# A nanobody against a Clostridium cupin domain

A lysine projected from one strand of the target, a cupin domain protein from Clostridium, and placed a positive charge beside a patch of hydrophobic side chains and a histidine-bearing loop. The binder modelled against this site was a 123-residue nanobody. All structures and outcomes here were computed, with each verdict resting on a prediction rather than an experiment.

Target sequence: MEREKINLFEKTDSVKNLVVKNDSFMSIYLNCKVGEGLPNHTHKKMAQLLVFEGKLKVEFEDGGKYELLPGELLSFDSRVMHNVVALEPTKALVTVGL

Starting nanobody: QVQLQESGGGLVQAGDSLRLSCAASGRTSSINIMGWFRQAPGKEREFVAASSYGTLYADSVKGRFTISRNNAKNTVYLQMNSLKPEDTAVYYCVADKTDNWELAPYQIWYDYWGQGTQVTVSS

This is the structural model for those sequences.
């Protein structure tokens, strides 16, 4: 089993950066300017979203709304349609089950 | 800003063929991936196919559907042969402008989505 150390903050080329993918989960580093993020989507497994810098808004189709600040993590069922929008320049990590 | 417009949907009988088209407009110079998802009533969006440097197909359509592109026109096509009632769905064109040419069957991978075109396959 290989080990890999990754510096997320060195990934500056894209809004979405695939940093880990294995049989169990996938992690995508988000490096967003204001207004960038993820459009409405679903995924079949549980997910979590952790903010390192900035502020993210997460909106769910069922009416749930969350703002995440640095150090905050949201764990959720990603089968509910949702989107993610940066309210400030934001660095975050989304991990989804596979 | 990129906008995607699907066309070619309709009502067909099982065994028929249908070709979907999707044209991208707007700031299209860096669209690297184009593809298709579909959504049947009461179900989640399902990956169908995507194209960039290579192609990727869902197992359920492999051998029956063919994705192709005309990069000069920023257009992707989905040739759907041997259609089944189970293929009935709204078909969404998708695209991504990232540097990442890697194809993935996940909704989170695609930033741009069309409004969808209905395909109905009757028995």
């Amino acid at each position: 089993m290989e080990r890999e150390k990754i510096n997320l903050f060195e990934k500056t080329d894209s809004v979405k950066n695939l940093v880990v993918k294995n049989d169990s989960f996938m992690s995508i580093y988000l490096n967003c300017k204001v207004g960038e993020g993820l459009p409405n989507h679903t995924h079949k497994k549980m997910a979590q979203l952790l903010v390192f810098e900035g502020k993210l808004k997460v909106e769910f189709e069922d009416g749930g709304k969350y703002e995440l600040l640095p150090g905050e993590l949201l764990s959720f069922d990603s089968r509910v349609m949702h989107n993610v929008v940066a309210l400030e320049p934001t660095k975050a990590l989304v991990t989804v089950g596979l | 800003q990129v906008q995607l417009q699907e066309s070619g949907g309709g009502l067909v009988q099982a065994g028929d063929s249908l070709r979907l088209s999707c044209a991208a407009s707007g700031r299209t110079s860096s669209i690297n991936i184009m593809g298709w998802f579909r959504q049947a009533p009461g179900k989640e969006r399902e990956f169908v196919a995507a194209s960039s440097y290579g192609t990727l197909y869902a197992d359920s359509v492999k051998g029956r559907f063919t994705i192709s592109r005309n990069n000069a026109k920023n257009t992707v096509y989905l040739q759907m042969n041997s259609l089944k009632p189970e293929d009935t769905a709204v078909y969404y064109c998708v695209a991504d402008k990232t540097d990442n040419w890697e194809l993935a069957p996940y909704q989170i991978w695609y930033d741009y989505w069309g409004q969808g075109t209905q395909v109905t396959v009757s028995s």

Numbering is sequential along each chain and follows no antibody scheme.

The nanobody made most of its contacts through CDR3. Its D96 and D111 formed salt bridges with the lysine, target K16, to which the backbones of I108 and W109 also hydrogen-bonded. Binder Y106, I108 and W109 covered the hydrophobic patch, Q107 met the loop at target H41 and T42, and framework R45 hydrogen-bonded to the backbone of target N40.

Every replacement was made in the nanobody. Each mutant was built from and compared with the best design so far, called the reference, which was initially the starting sequence.

## CDR3 against the strands and the histidine loop

At first look, Q107→S with Y110→D seemed to hurt predicted binding. Q107 had packed against target H41 and T42 and hydrogen-bonded to both the backbone and side chain of T42, whereas Y110 only brushed target K16 and P39. Serine may have been too short to do the same work, but the mutant could not be placed reliably and neither replacement could be singled out.

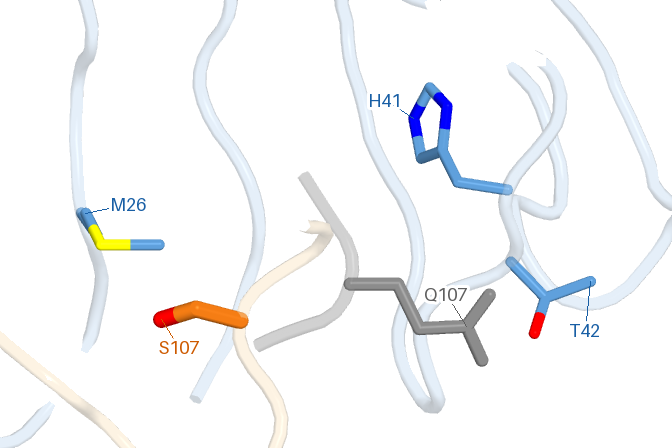
Q107→S near target M26, H41 and T42, overlaid on the earlier pose, with the old side chain gray, the new one orange and target residues blue. Each close-up shows one of several predicted models, with close polar atoms joined by dashes; the description keeps to bonds found in a majority of the models.

According to the model, Q107→T alone likely diminished binding. The complex again had no dependable arrangement. Threonine can form hydrogen bonds, but it is short and branched, so it probably could not reach along the target loop as glutamine had.

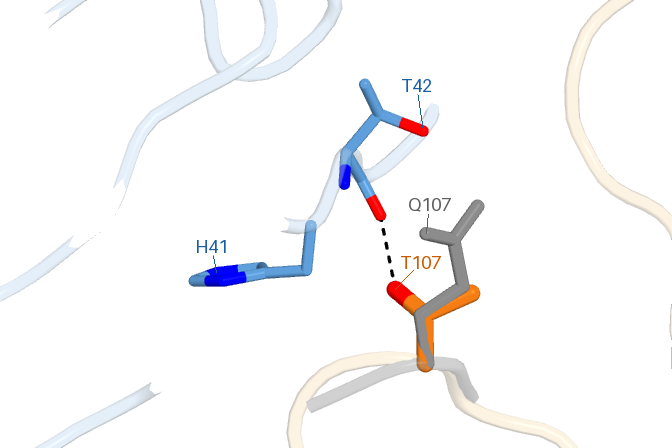
Q107→T beside target H41 and T42.

Following D96→Y and Y110→R, the complex showed impaired predicted binding. The pair removed an aspartate that had bridged to target K16 and put a positive charge near that lysine. Bulk or repulsion might have been responsible, but the mutant's position was too uncertain to tell.

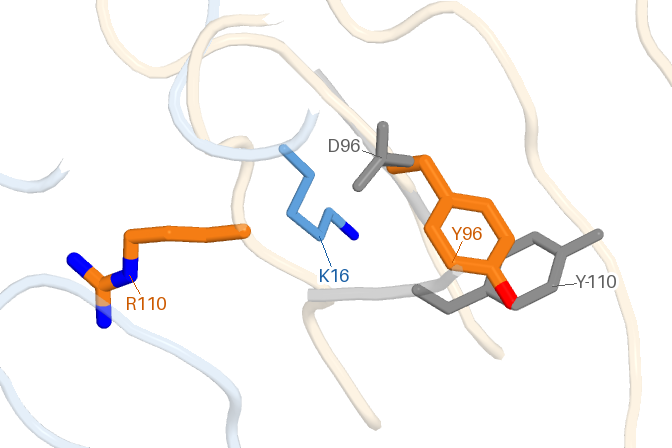
D96→Y and Y110→R near target K16, overlaid on the earlier pose.

The Y106→N mutant was expected to bind more weakly than the reference. The tyrosine ring had rested against target M26, H43 and L98, and without it no clear binding geometry emerged. A small polar amide was presumably poor cover for this largely nonpolar surface.

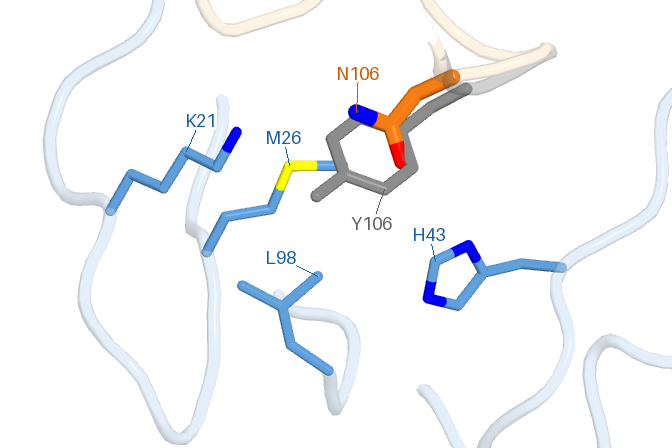
Y106→N among target K21, M26, H43 and L98.

Predicted binding by the Y106→M mutant also trailed that of the reference, and its placement was uncertain. Methionine is hydrophobic but narrow and flexible, which suggested that this surface favored the shape of a flat ring as well as nonpolar character.

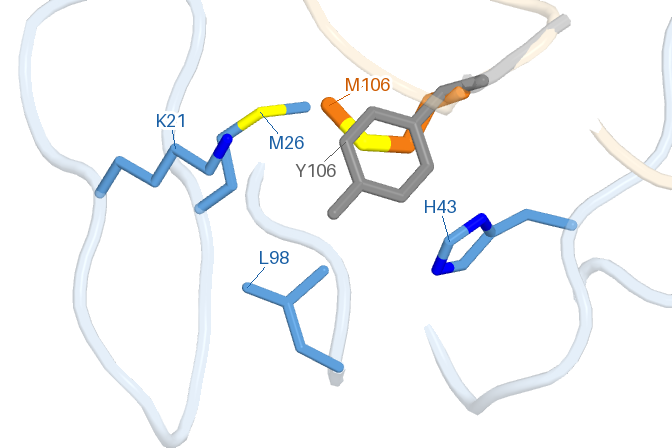
Y106→M among target K21, M26, H43 and L98.

I108→H left the modelled hold on the target looser. The isoleucine had nestled against target I28, L38 and H41 while its backbone hydrogen-bonded to K16. The mutant found no convincing fit, perhaps because a polar imidazole was ill suited to lying between aliphatic side chains. The starting design remained the reference.

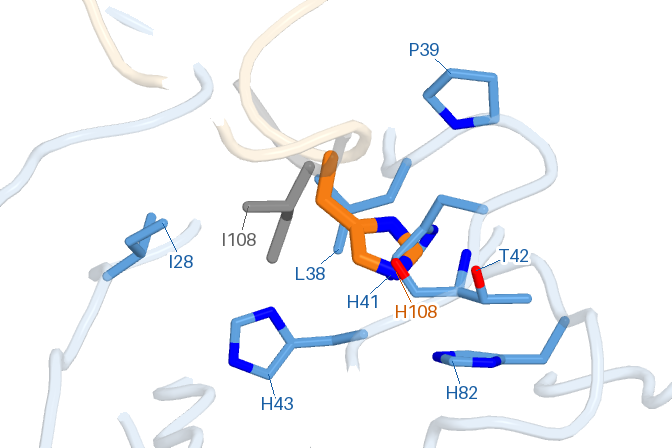
I108→H near target I28, L38, H41 and H43, overlaid on the earlier pose.

## Around target K16 and the rim of the site

On inspection, Y53→G with D99→S seemed to help predicted binding greatly, and this mutant became the reference. Position 53, in CDR2, had no lasting target contact before or after. D99 had lain close to the similarly charged target D13, whereas serine sat clear of the target, and binder Y106 now also packed against target K21. Relief of charge repulsion was a plausible cause, although a contribution from the glycine could not be excluded.

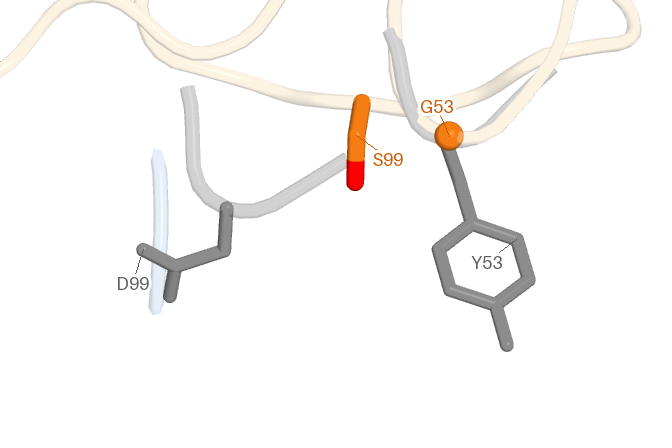
D99→S and Y53→G, with the old binder overlaid on the new pose and no target residue close enough to draw.

By the model's account, Y106→F likely had no effect on binding, and tyrosine was retained. Phenylalanine lay against the same target residues, K21, M26, H43 and L98. The ring therefore appeared to do the work, with little help from the hydroxyl.

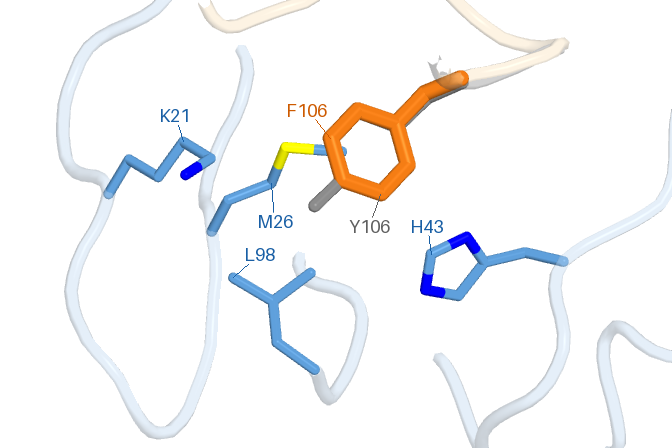
Y106→F among target K21, M26, H43 and L98.

After E102→R and D111→P, the complex showed severely impaired predicted binding. E102 had just grazed target L18 and K21, and D111 had formed a salt bridge with K16. Arginine brought a positive charge near a lysine, while proline removed an acid and constrained the backbone. Either could explain why the mutant had no trustworthy placement.

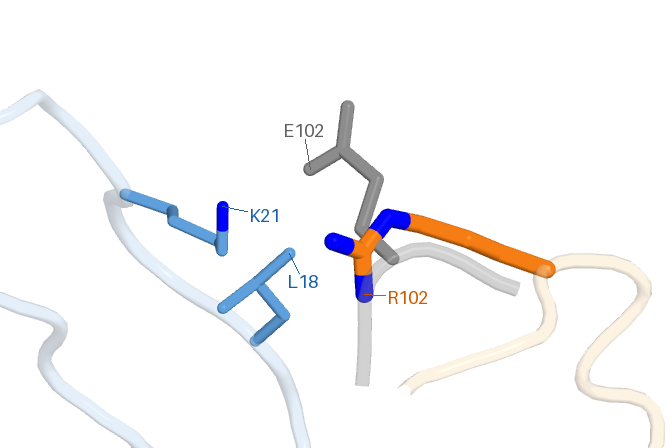
E102→R near target L18 and K21, overlaid on the earlier pose.

One would have expected the D96→N mutant to bind more tightly than the reference, which it then replaced. The salt bridge from position 96 to target K16 gave way to a glancing contact, so the contacts alone did not explain the gain. With binder D111 already pairing with that lysine, another carboxylate may have cost more in desolvation or repulsion than it returned.

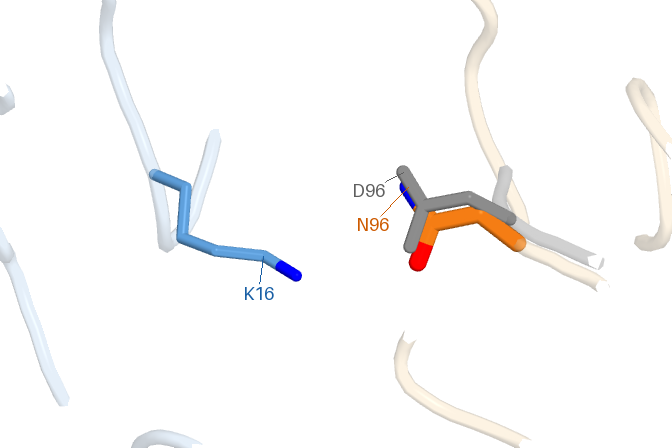
D96→N beside target K16.

Computed binding by the mutant carrying Q107→P and Y110→F fell far behind that of the reference. Proline made only slight contact with target H41 and T42 and lost the hydrogen bonds to T42, while phenylalanine skimmed target K16 and P39 as tyrosine had. New packing of binder E44 on target K44, and of binder E102 on target K21, did not compensate. The lost hydrogen bonds were the likelier cause, though the replacements were not separated.

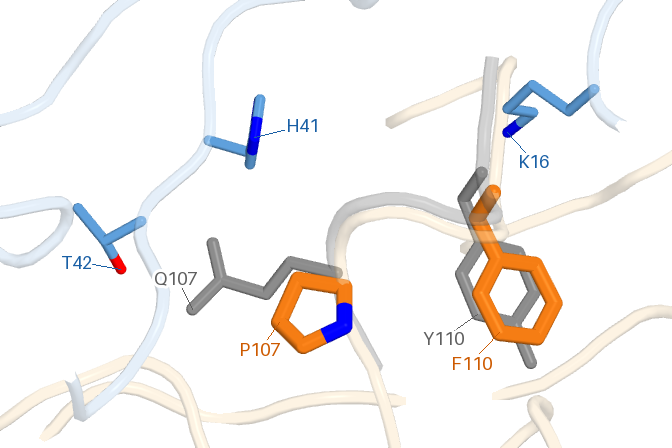
Q107→P and Y110→F near target K16, H41 and T42.

N96→G with W101→L left the predicted hold tighter, and both were carried into the new reference. Glycine gave up the asparagine's faint contact with target K16, and position 101 had no persistent contact in either form. Nearby, binder W109 gained packing against target I28 and lost its backbone hydrogen bond to K16. Smaller side chains may have let CDR3 settle differently, but neither replacement could be credited alone.

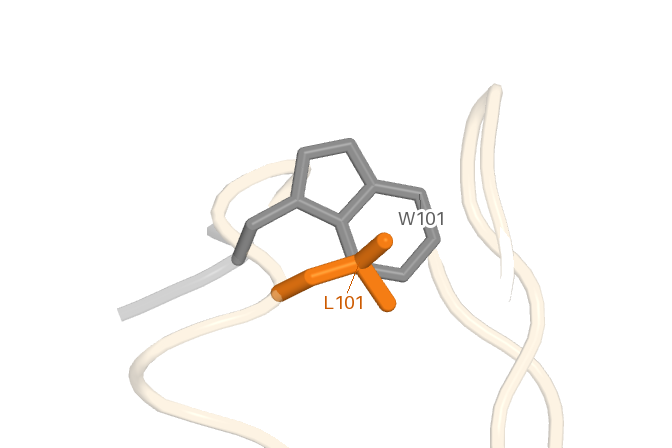
W101→L, with no target residue close enough to draw.

At a glance, Y110→F with D111→G seemed to hurt predicted binding badly. Position 110 kept its marginal contacts, but glycine at 111 merely brushed target K16 and P39 where aspartate had made a salt bridge. Binder R45 also lost the packing it had by then acquired against target M81. With position 96 now neutral, removing the remaining acidic partner of K16 was the most plausible explanation.

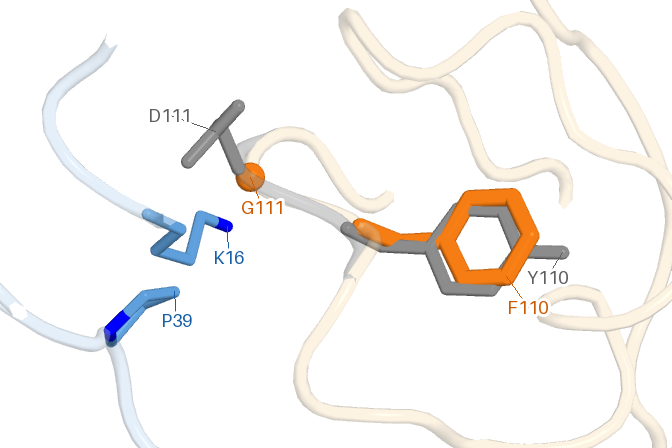
D111→G and Y110→F near target K16 and P39.

## The hydrophobic patch and its flanks

The model indicated that Y106→W with Q107→S likely diminished binding sharply. Tryptophan touched the same target residues as tyrosine. Serine kept a hydrogen bond to the backbone of target T42 but lost the one to its side chain, along with the packing on H41 and T42. Binder E44 gained contact with target R79, while R45 left target M81. The result agreed with a need for glutamine's reach, although the larger ring may also have contributed.

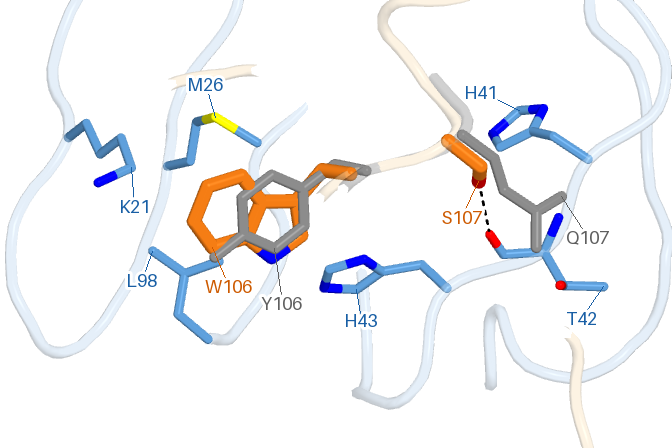
Y106→W and Q107→S among target K21, M26, H41, T42, H43 and L98.

Following G96→D and L103→A, the complex showed much poorer predicted binding. Aspartate restored the salt bridge to target K16, but alanine scarcely reached target L18, whereas leucine had packed on both L18 and K21. Binder I108 gained contact with target V94 but lost its backbone hydrogen bond to K16, W109 left target M26, and R45 left target M81. Both the thinner hydrophobic cover and the return of an acid already disfavored at 96 could have played a part.

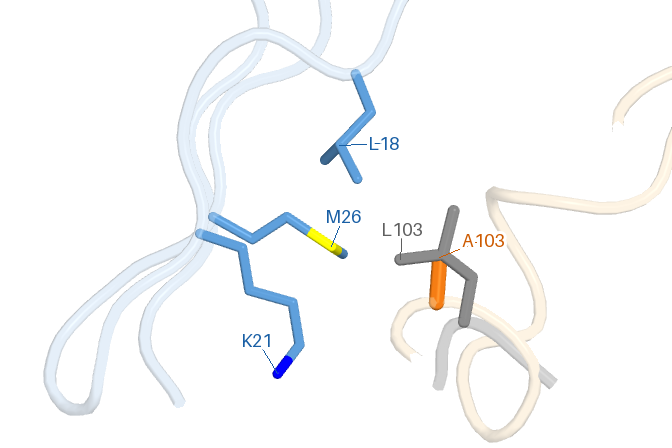
L103→A near target L18, K21 and M26.

The mutant with E102→D and Y106→G was expected to bind far more weakly than the reference, and it could not be positioned with confidence. E102 had only grazed target K21, while Y106 had covered target K21, M26, H43 and L98. Stripping away the ring was thus the more probable cause.

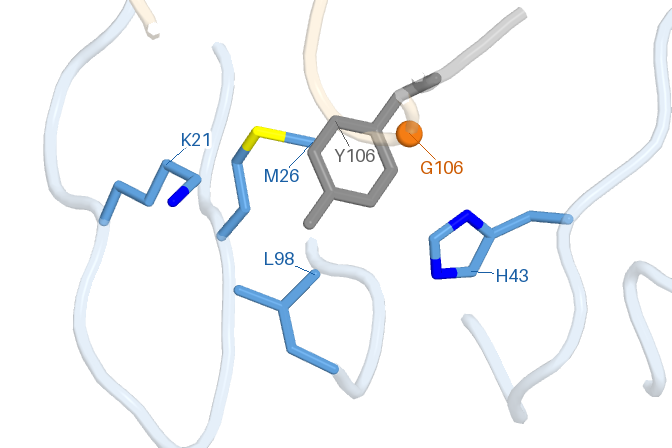
Y106→G near target K21, M26, H43 and L98, overlaid on the earlier pose.

Predicted binding by the Q107→K and I108→L mutant lagged far behind that of the reference. Lysine preserved the hydrogen bonds to target T42 but not the packing on H41 and T42. Leucine kept the backbone hydrogen bond to target K16 and the contact with I28, yet exchanged L38 and H41 for V96. Binder R45 again lost target M81. Hydrogen bonds were apparently insufficient once the pair no longer fitted closely against the loop.

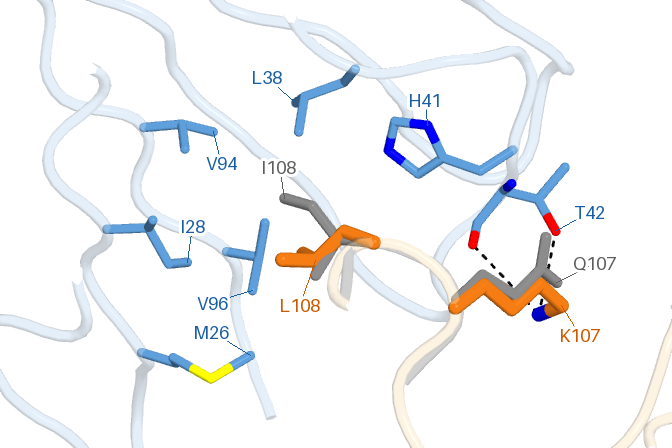
I108→L and Q107→K near target I28, L38, H41, T42 and V96.

Y106→F, made this time in the current reference, left the computed hold about as it was. The ring again met target K21, M26, H43 and L98, supporting the view that the hydroxyl was dispensable. Tyrosine stayed.

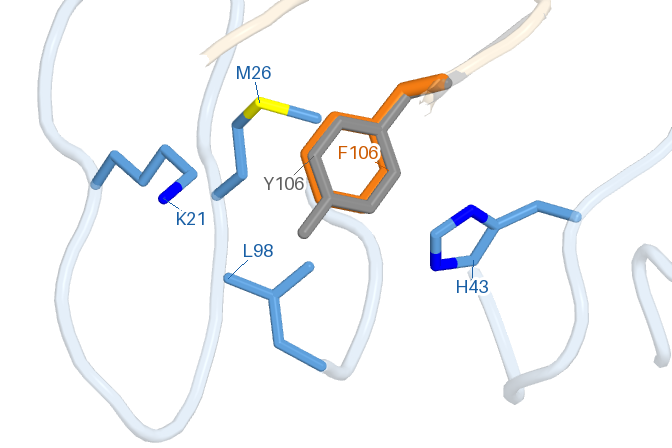
Y106→F against target K21, M26, H43 and L98.

On a first reading, S30→G with E102→D seemed neutral for predicted binding, and the reference was unchanged. Position 30, in CDR1, made no sustained target contact, and aspartate at 102 grazed target K21 as glutamate had. This tolerance of E102→D pointed further to Y106→G as the source of the earlier loss when those two were combined.

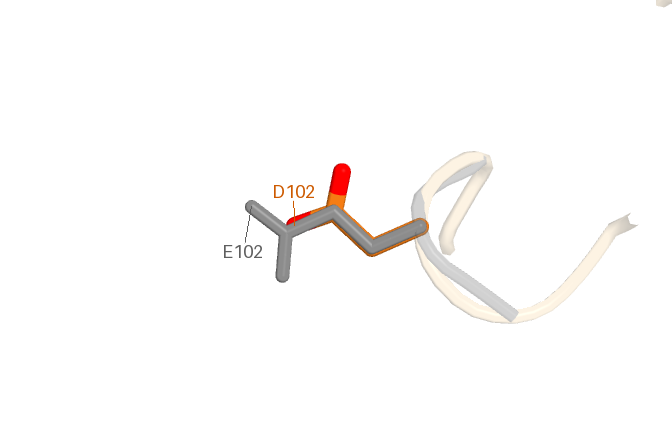
E102→D, with no target residue close enough to draw.

## What the target wanted

The best design overall was the reference established by N96→G and W101→L. It differed from the start by Y53→G, D96→G, D99→S and W101→L, had a confidently modelled interface and was predicted to bind far better. None of these four positions ended in steady contact with the target.

Final nanobody: QVQLQESGGGLVQAGDSLRLSCAASGRTSSINIMGWFRQAPGKEREFVAASSGGTLYADSVKGRFTISRNNAKNTVYLQMNSLKPEDTAVYYCVAGKTSNLELAPYQIWYDYWGQGTQVTVSS

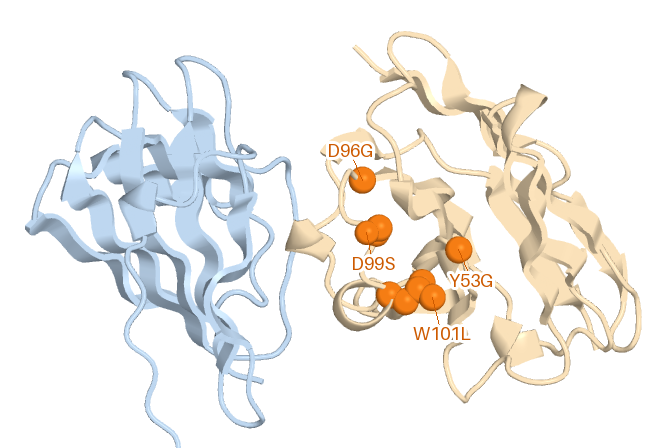
The final complex, with the target pale blue, the binder pale orange and the side chains that differ from the start as orange spheres.

The predictions favored an interface carried by CDR3. Binder position 106 called for an aromatic ring, tyrosine or phenylalanine, over target K21, M26, H43 and L98. Position 107 was best served by glutamine, which both packed against the target loop and hydrogen-bonded to T42, and position 108 by isoleucine against target I28, L38 and H41. Leucine at 103 and aspartate at 111, the partner of target K16, also appeared important, though they were replaced only in pairs. Binder W109 on the hydrophobic strands and R45 at target N40 and M81 completed the interface but were never varied.

The predictions argued against non-aromatic residues at 106, short side chains or proline at 107, histidine at 108, and losing the acid at 111. Around the rim they favored small neutral residues, with no additional acid at 96 beside target K16 and probably none at 99 facing target D13.